Antibody Fv design against a Tetragenococcus HTH cro/C1-type domain-containing protein

Target (residues unprefixed): MSFEDKDFIIRQIKQLAEGIGQFLSLQSVKELIHYDNAEKDLVSDAEIEAILLMHSVRKIQQDNNLTDETVSEELGVNQDDLASLENAEKVPTPDELVSLRNFVNNV

Starting Fv (heavy chain H:, light chain L:, each numbered sequentially): VH: EVQLVQSGAEVKKPGESLKISCRGSGYTFTDYGIGWVRQMPGKGLEWMGIILPGIDYTRYSPSFQGQVTISADKSINTAYLQWSSLKASDTAMYYCARHSYDVLVGANYYDYWGQGTLVTVSS VL: DIQMTQSPSSLSASVGDRVTITCRASQSIGSSLNWYQQKPGKTPKLLIYAASYLQSGVPSRFSGSGSGTDFTLTISSLQPEDFATYYCQQTYNSLTISFGQGTKVEIK

Structure prediction before any mutation:
């Protein structure tokens, strides 16, 4: 597995999020980036969702002038873990996904 | 308040062209999809296709592929449905609807609907 | 394509009756099913999303259930204002949506 292959998939997901954000279902995102069985070994469904949610978190942070500390406290996730989730360097826990979803839904 | 306002009713003859509109307001137009739904007189709802204006992407139902054109103008927050040559069988009510995704439950649906545009095609 | 089959196509019931409408998908769609109400001459209205979640402002007599291929909309005690046509909608992929053919509910 190449770091360049994984990085390319992550960039495609982030570029898609810029255009329509997280307002698409996971199945739609996977179809638009031509995601298949080979690519699921590089970036899992949970990791894709975390990338999409973190894009929305960063947009909310920017739009409301929130500090990194405030975002970390509101989510209950330290800053290093947030950065790892943003780049698919960490598989999200179920609790982390719930926290991300709640944060995005409440703003 | 989110609103979708459609252009007015049309009375046309077979062979004429037509472009009807759906203007969105009260939300960021490029963050959502716009779907088009046909309802023939006395019949059910038929999904025609969707446009994602934020990424300039359009998908048609197989039943409508090649029959209509779906487009959008992001500068005026408007989606369009158009025919190059109308048929009598195109007589129907046409709805636009906003595609929304609820991230909390992982669900998507059409939450806001235009008022509909009645298109009548007759000799 | 995912085909949605509703039954019955129409029914008549009395005020106070329990009404059940079913929807079957041609393949598993998980819980990606919505229910819409359309009163005569009116725009469709979302009632239920994700099989069982009630949209804001919808009376609690409406409920939805099911997953996979078989889904049910239930009206626990039919009211005069529930005279309408009901549509299921699969949204397994938001880029390839389909509706059921509708169930018309008439009050005796």
């Amino acid at each position: 597995m190449s770091f360049e292959d994984k990085d390319f998939i992550i960039r495609q997901i982030k570029q898609l999020a810029e255009g329509i954000g997280q307002f698409l279902s996971l199945q739609s995102v996977k179809e638009l980036i031509h995601y298949d069985n080979a690519e699921k070994d590089l970036v899992s469904d949970a990791e894709i969702e975390a990338i999409l949610l973190m894009h929305s978190v960063r947009k909310i942070q920017q739009d409301n002038n929130l500090t990194d500390e405030t975002v970390s406290e509101e989510l209950g996730v330290n800053q290093d873990d947030l950065a790892s989730l943003e780049n698919a360097e960490k598989v999200p826990t179920p609790d982390e996904l719930v926290s991300l979803r709640n944060f995005v839904n409440n703003v | 308040e989110v609103q979708l306002v459609q252009s007015g009713a049309e009375v046309k003859k077979p062979g004429e062209s037509l472009k009807i509109s759906c203007r969105g307001s009260g939300y960021t137009f490029t963050d959502y999809g716009i779907g088009w739904v046909r309802q023939m007189p006395g019949k059910g709802l038929e999904w025609m296709g969707i446009i994602l204006p934020g990424i300039d992407y359009t998908r048609y139902s197989p039943s409508f592929q090649g029959q209509v054109t779906i487009s959008a103008d992001k500068s005026i927050n408007t989606a369009y449905l158009q025919w190059s040559s109308l048929k009598a069988s195109d007589t129907a009510m046409y709805y636009c609807a906003r595609h929304s995704y609820d991230v909390l439950v992982g669900a998507n649906y059409y939450d806001y609907w235009g008022q509909g545009t009645l298109v009548t095609v007759s000799s | 394509d995912i085909q949605m089959t509703q039954s019955p196509s129409s029914l008549s019931a009395s005020v106070g009756d329990r009404v059940t409408i079913t929807c079957r998908a041609s393949q598993s769609i998980g819980s990606s099913l919505n229910w819409y109400q359309q009163k005569p001459g009116k725009t469709p209205k979302l009632l239920i999303y994700a099989a069982s979640y009630l949209q804001s402002g919808v009376p609690s007599r409406f409920s939805g259930s099911g997953s996979g291929t078989d889904f049910t909309l239930t009206i626990s005690s039919l009211q005069p204002e529930d005279f309408a046509t009901y549509y299921c909608q699969q949204t397994y992929n938001s880029l390839t949506i389909s509706f059921g053919q509708g169930t018309k509910v008439e009050i005796k």

All structures and binding outcomes here were predicted by computation, and none was measured.

The first candidate was H:Y101L, in CDR-H3, where the tyrosine lay against F23, L24 and S25 in a target loop. With this replacement, predicted binding appeared diminished relative to the starting design, which remained the baseline. The complex could not be modelled reliably. Leucine kept the hydrophobic character but probably could not cover the loop as a flat ring did.

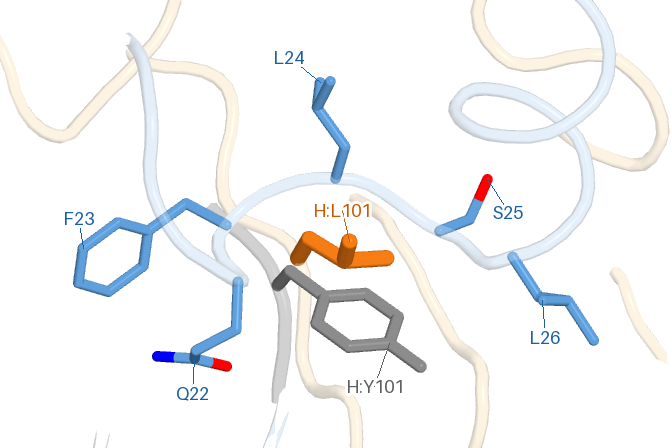
H:Y101L overlaid on the baseline pose near target Q22 to L26, with the old side chain gray, the new one orange and target residues blue. Here and below, any dashes link polar atoms that lie close in one sampled model; the text follows the consensus of the predictions, so the two can differ.

The next candidate paired L:S94L with L:L95H in CDR-L3. The serine hydrogen-bonded to S28, including through its backbone, and the leucine rested on S28 and L32. The modelled interface was plausibly less stable afterwards, and the pair was dropped. No dependable pose emerged. Losing the serine hydroxyl or putting a polar ring beside L32 could each have been responsible.

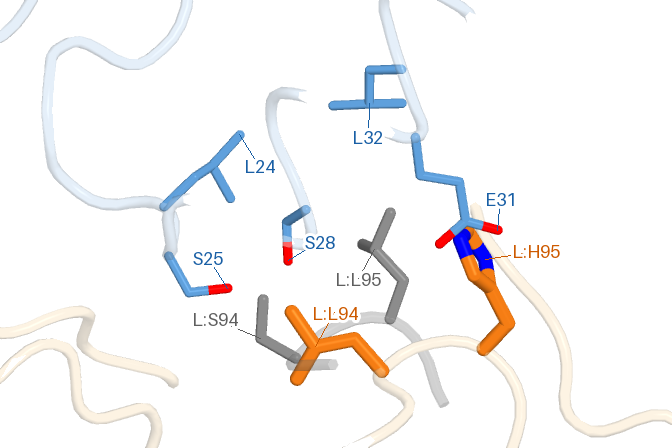
L:S94L and L:L95H overlaid on the baseline pose, with target L24, S25, S28, E31 and L32.

L:T96R changed a CDR-L3 threonine that had no consistent contact with the target. The predicted call was a large gain in binding, and this candidate became the baseline. The arginine formed a salt bridge with E31, already a partner of H:R59 and L:N93. Elsewhere, H:I55 took over contact with I20 from H:L52, H:V103 reached N105, and L:Y92 met Q27. The long, positive side chain probably helped by reaching a carboxylate that threonine could not.

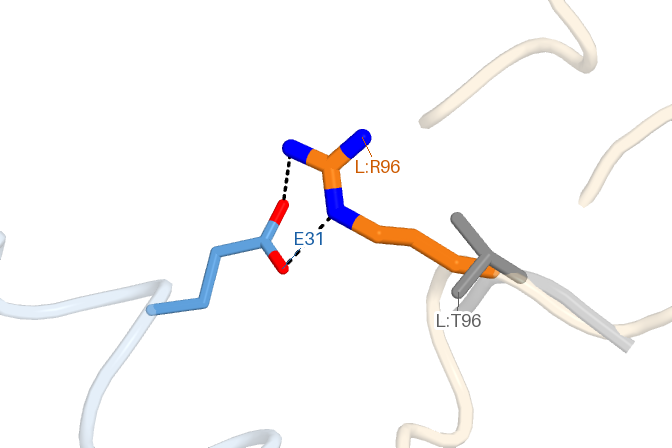
L:T96R with target E31.

H:Y101V replaced the tyrosine lying over F23, L24 and S25. In its presence, predicted binding appeared greatly diminished, and the tyrosine stayed. The model gave no trustworthy placement on the target. Valine, short and branched close to the backbone, presumably left much of the loop uncovered, and like leucine it offered no aromatic face.

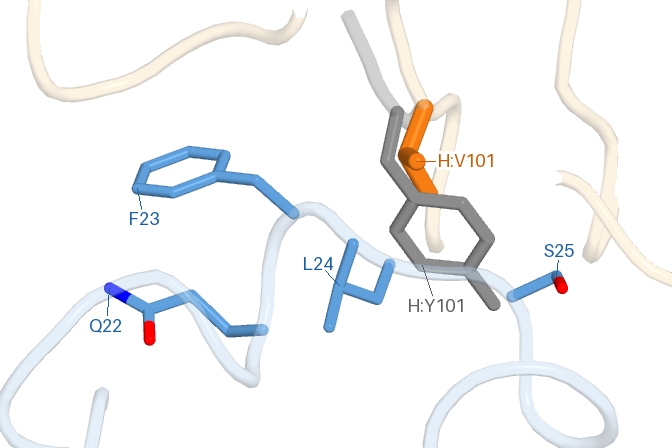
H:Y101V with target Q22, F23, L24 and S25.

H:G54D altered a CDR-H2 glycine that only grazed G19. The predicted interface was plausibly far less stable, so the baseline was unchanged. The binding geometry was uncertain. Aspartate may have brought a poorly solvated charge against the helix carrying G19 and I20, and the nearby target E18 could have added repulsion.

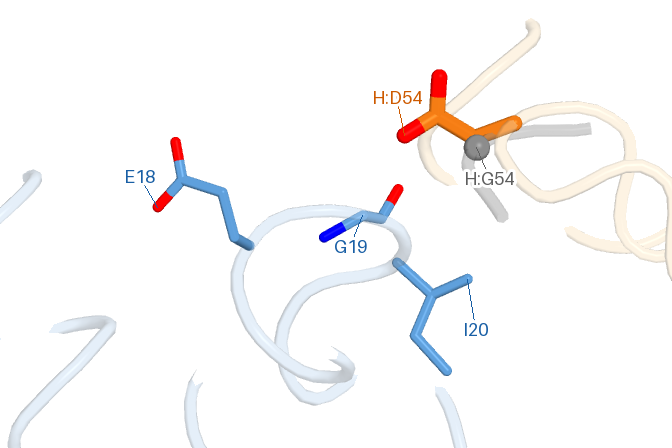
H:G54D with target E18, G19 and I20.

L:S94N exchanged the serine that hydrogen-bonded to S28 for a larger polar residue. The prediction was reduced binding, and the serine was kept. The asparagine still bonded to S28 and added hydrogen bonds to S25 and the backbone of F23, while L:Y92 also bonded to S25. However, H:Y101 moved from L24 and S25 toward Q22, and L:L95 lost E31. The extra hydrogen bonds apparently did not repay the disturbed packing.

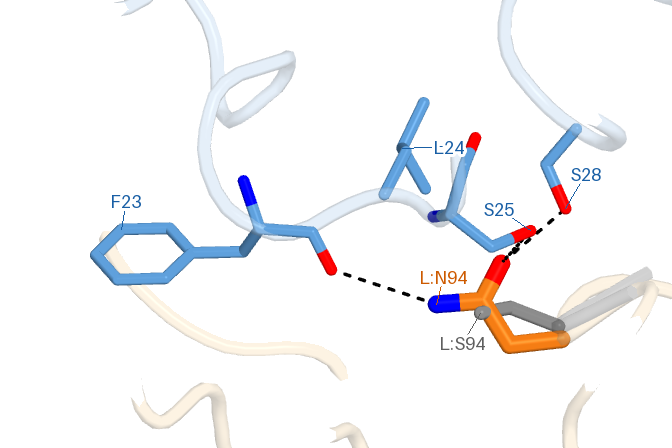
L:S94N with target F23, L24, S25 and S28.

H:L52K and H:Y57N came together in CDR-H2, where the leucine touched L24 and the tyrosine touched L32. With both present, modelled binding appeared much weaker, and neither was carried forward. The Fv had no well-defined position on the target. Both replacements set charged or polar groups opposite target leucines, a likely mismatch, although their separate effects were unknown.

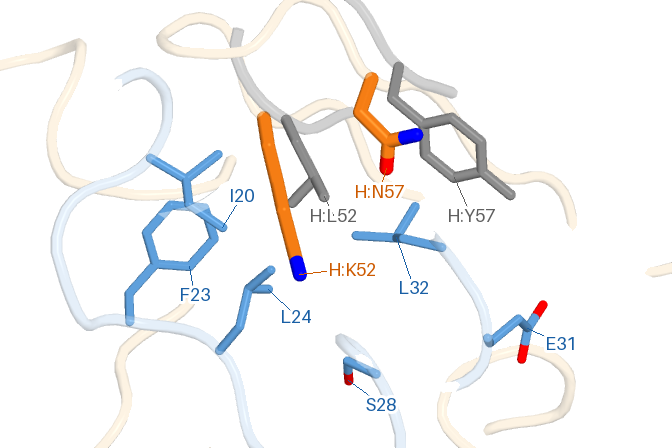
H:L52K and H:Y57N overlaid on the baseline pose, with target I20, F23, L24, S28, E31 and L32.

L:N93G removed a CDR-L3 side chain that lay against Q27 and hydrogen-bonded to S28 and E31. The computed interface was plausibly much less stable, and the asparagine was retained. No reliable complex was obtained. Glycine had no amide side chain to offer this polar patch and may also have loosened the loop that presented L:S94 and L:R96.

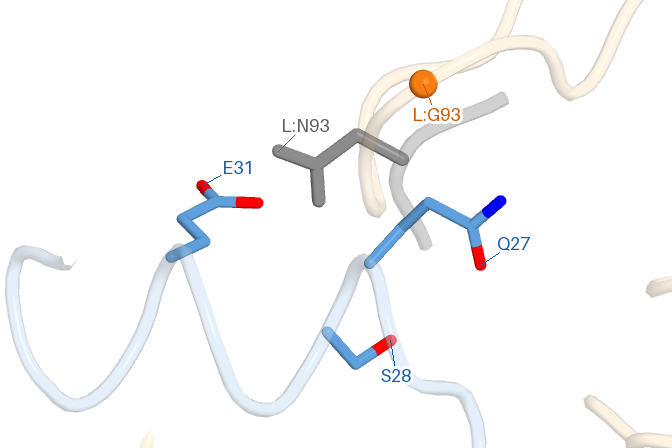
L:N93G with target Q27, S28 and E31.

Another candidate combined H:G54D with H:Y101F, changing the glycine at the edge of G19 and the tyrosine over F23, L24 and S25. The predicted call was a large loss of binding, and the baseline stood. The pose was again unresolved. H:G54D alone had already produced a large loss, so this result said little about the phenylalanine.

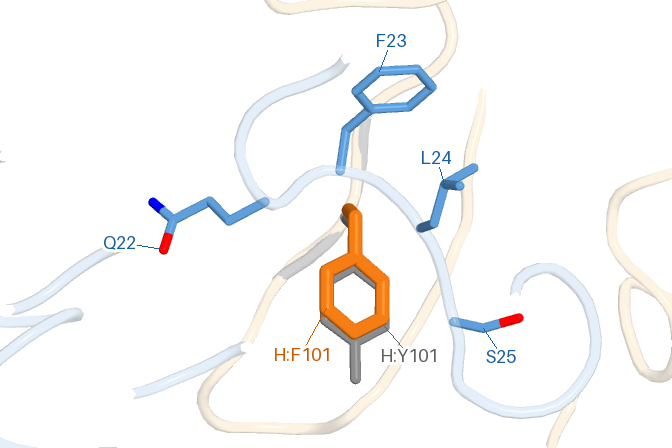
H:Y101F from the paired candidate, overlaid on the baseline pose with target Q22 to S25.

H:Y101F was then tested alone, removing just the hydroxyl from the ring that covered F23, L24 and S25. Predicted binding appeared essentially unaffected, and the baseline kept its tyrosine. Phenylalanine contacted the same residues. Together with the leucine and valine results, this suggested that the aromatic ring mattered and the hydroxyl was dispensable. It also pointed to the aspartate as the cause of the preceding loss.

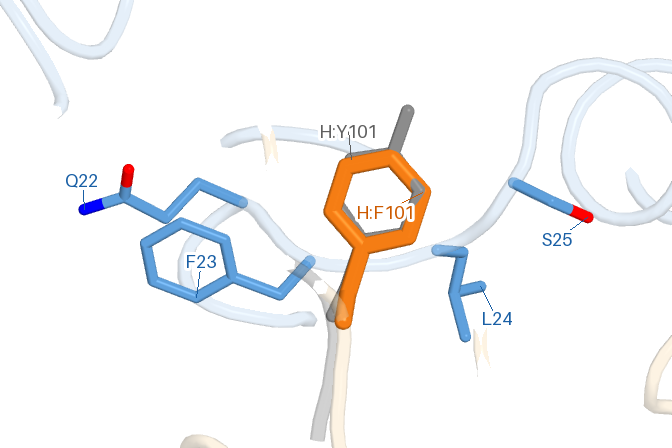
H:Y101F with target Q22, F23, L24 and S25.

H:V103L and H:L104T changed neighbors in CDR-H3. The valine contacted V104 and N105, and the leucine contacted R101, N102 and N105, all in the target's C-terminal helix. The predicted interface was plausibly less stable, and the pair was set aside. The new leucine touched F23, L53 and V104, while the threonine only hydrogen-bonded to N105. L:S94 gained a backbone hydrogen bond to S25, but H:Y101 lost contact with that residue. Reduced packing along the helix may have outweighed the gains, though neither replacement was isolated.

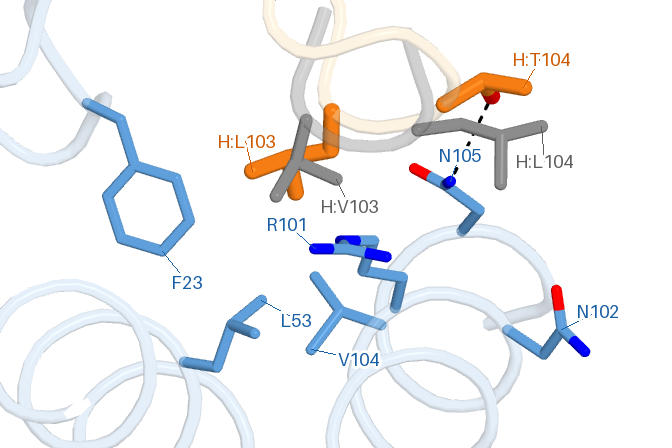
H:V103L and H:L104T with target F23, L53, R101, N102, V104 and N105.

H:G54A added a methyl group at the glycine that skimmed G19. The prediction was no real change in binding, so the glycine stayed. The alanine made contact with I20 without a clear benefit. Its tolerance suggested that glycine was not essential here, and that the trouble with aspartate lay in its charge or greater size.

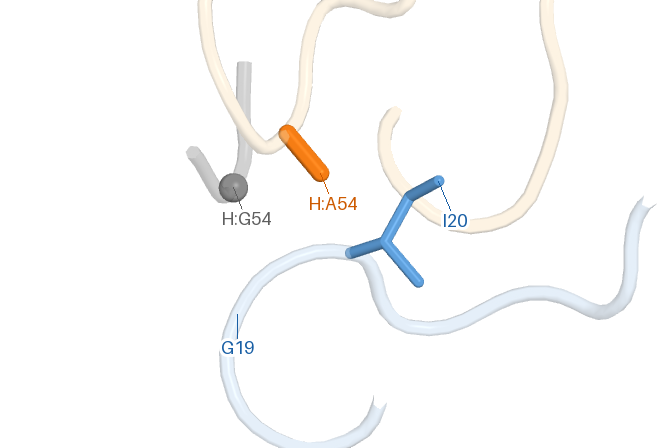
H:G54A with target G19 and I20.

H:G106D replaced a CDR-H3 glycine with no persistent target contact. In its presence, predicted binding appeared enhanced, and the candidate became the baseline, with L:R96 retained. The aspartate sat against S25 and hydrogen-bonded to the backbone of L26. L:N93 shifted its packing from Q27 to E31, and L:L95 lost S28. A carboxylate is a good acceptor for an exposed backbone NH, which probably explained why aspartate suited this spot at the start of a target helix.

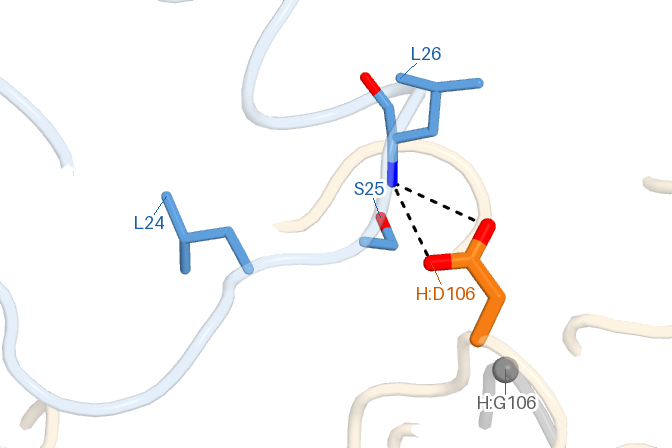
H:G106D with target L24, S25 and L26.

H:R59H and L:N93R both changed partners of E31. The CDR-H2 arginine formed a salt bridge with it, and the asparagine touched it and supplied a hydrogen bond. The modelled interface was plausibly far less stable, and both original residues were kept. No credible pose was found. Histidine is shorter than arginine and mostly neutral, while a new arginine might have crowded L:R96. The pairing left the cause open.

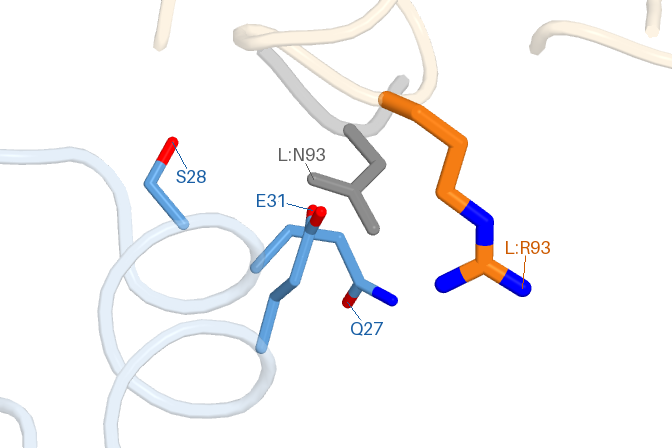
L:N93R from the paired candidate, with target Q27, S28 and E31.

H:Y57L replaced the CDR-H2 tyrosine resting on L32. The predicted call was about the same binding, and the baseline was left alone. Leucine only brushed L32, the H:R59 salt bridge disappeared, and L:L95 lost contact with E31. The contacts did not explain why these losses cost so little, although L:R96 may have been enough to satisfy E31.

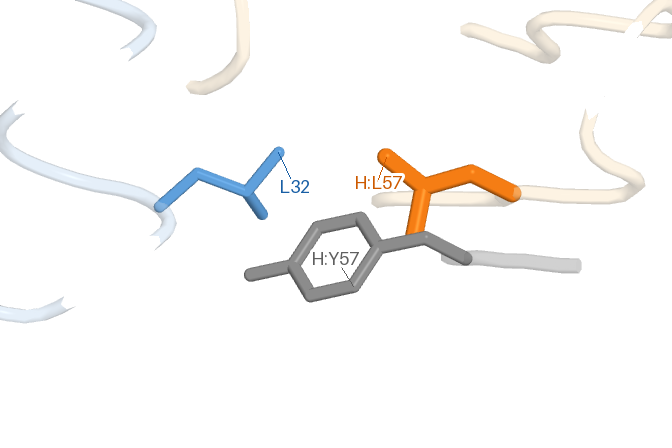
H:Y57L with target L32.

H:Y57R put arginine in place of the same tyrosine beside L32. With it, predicted binding appeared diminished, and the replacement was discarded. Arginine made only marginal contact with L32. Since leucine had done the same without a penalty, the likelier problem was positive charge beside a hydrophobic residue and close to H:R59.

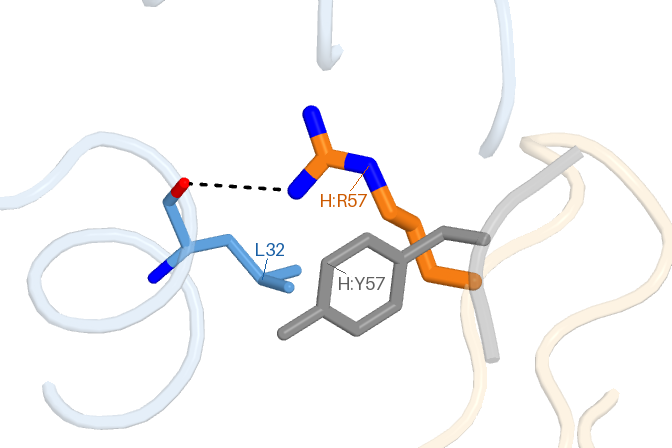
H:Y57R with target L32.

H:H99A and H:V105T were introduced together in CDR-H3. The histidine had only slight contact with L24, and the valine had no regular target partner. The predicted interface was plausibly more stable, and both were adopted into the baseline. Neither new residue touched the target consistently, so direct contacts did not explain the gain. A change in loop shape was possible, but neither replacement could be credited alone.

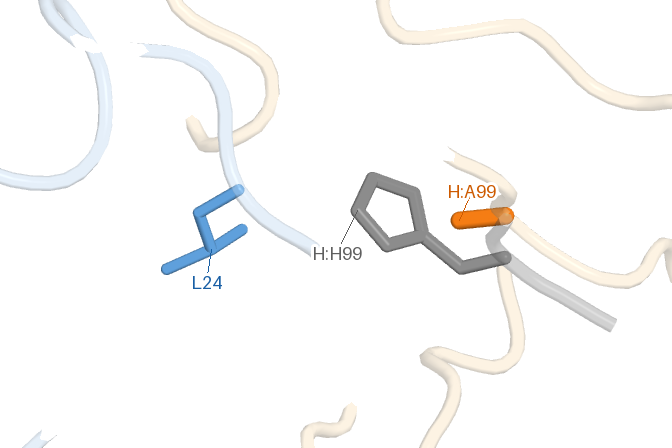
H:H99A from the paired candidate, with target L24.

That candidate was the best overall. It carried L:T96R, H:G106D, H:H99A and H:V105T, had a confidently modelled interface, and was predicted to bind far better than the starting Fv.

Final Fv: VH: EVQLVQSGAEVKKPGESLKISCRGSGYTFTDYGIGWVRQMPGKGLEWMGIILPGIDYTRYSPSFQGQVTISADKSINTAYLQWSSLKASDTAMYYCARASYDVLTDANYYDYWGQGTLVTVSS VL: DIQMTQSPSSLSASVGDRVTITCRASQSIGSSLNWYQQKPGKTPKLLIYAASYLQSGVPSRFSGSGSGTDFTLTISSLQPEDFATYYCQQTYNSLRISFGQGTKVEIK

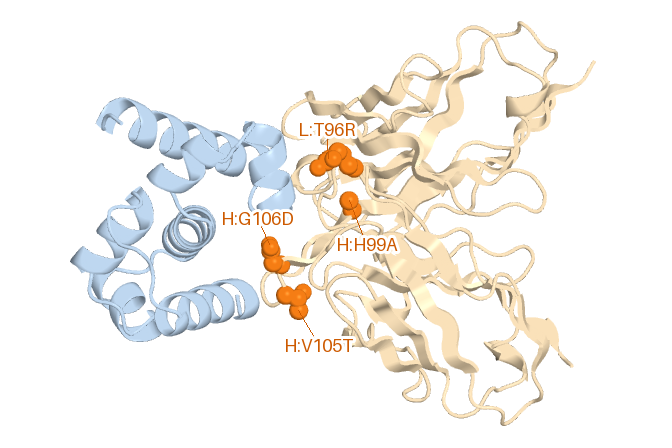
The final complex, with the target pale blue, the binder pale orange and side chains that differ from the start as orange spheres.

The predictions favored a binder that covered the target's Q22 to S25 loop and supplied polar partners just beyond it. The loop called for an aromatic ring at H:101, either tyrosine or phenylalanine. Aspartate at H:106 engaged the L26 backbone, and in the final model H:N108 hydrogen-bonded to F23 and S25. Around S28 and E31, the preferred arrangement was arginine at L:96, asparagine at L:93 and a small serine at L:94. H:R59 also paired with E31, although one candidate lost that bridge without a clear cost.

Hydrophobic side chains carried the rest of the modelled interface: H:L52 on F23 and L24, H:I55 on G19 and I20, H:Y57 and L:L95 on L32, and H:V103 and H:L104 on the C-terminal helix. Several were tested only in pairs, and H:I55 was never varied, so their exact requirements stayed uncertain. Alanine was tolerated at H:54 and leucine at H:57. The predictions argued against aliphatic replacements at H:101, aspartate at H:54, arginine at H:57, glycine at L:93, and extra hydrogen bonds gained at the expense of existing packing.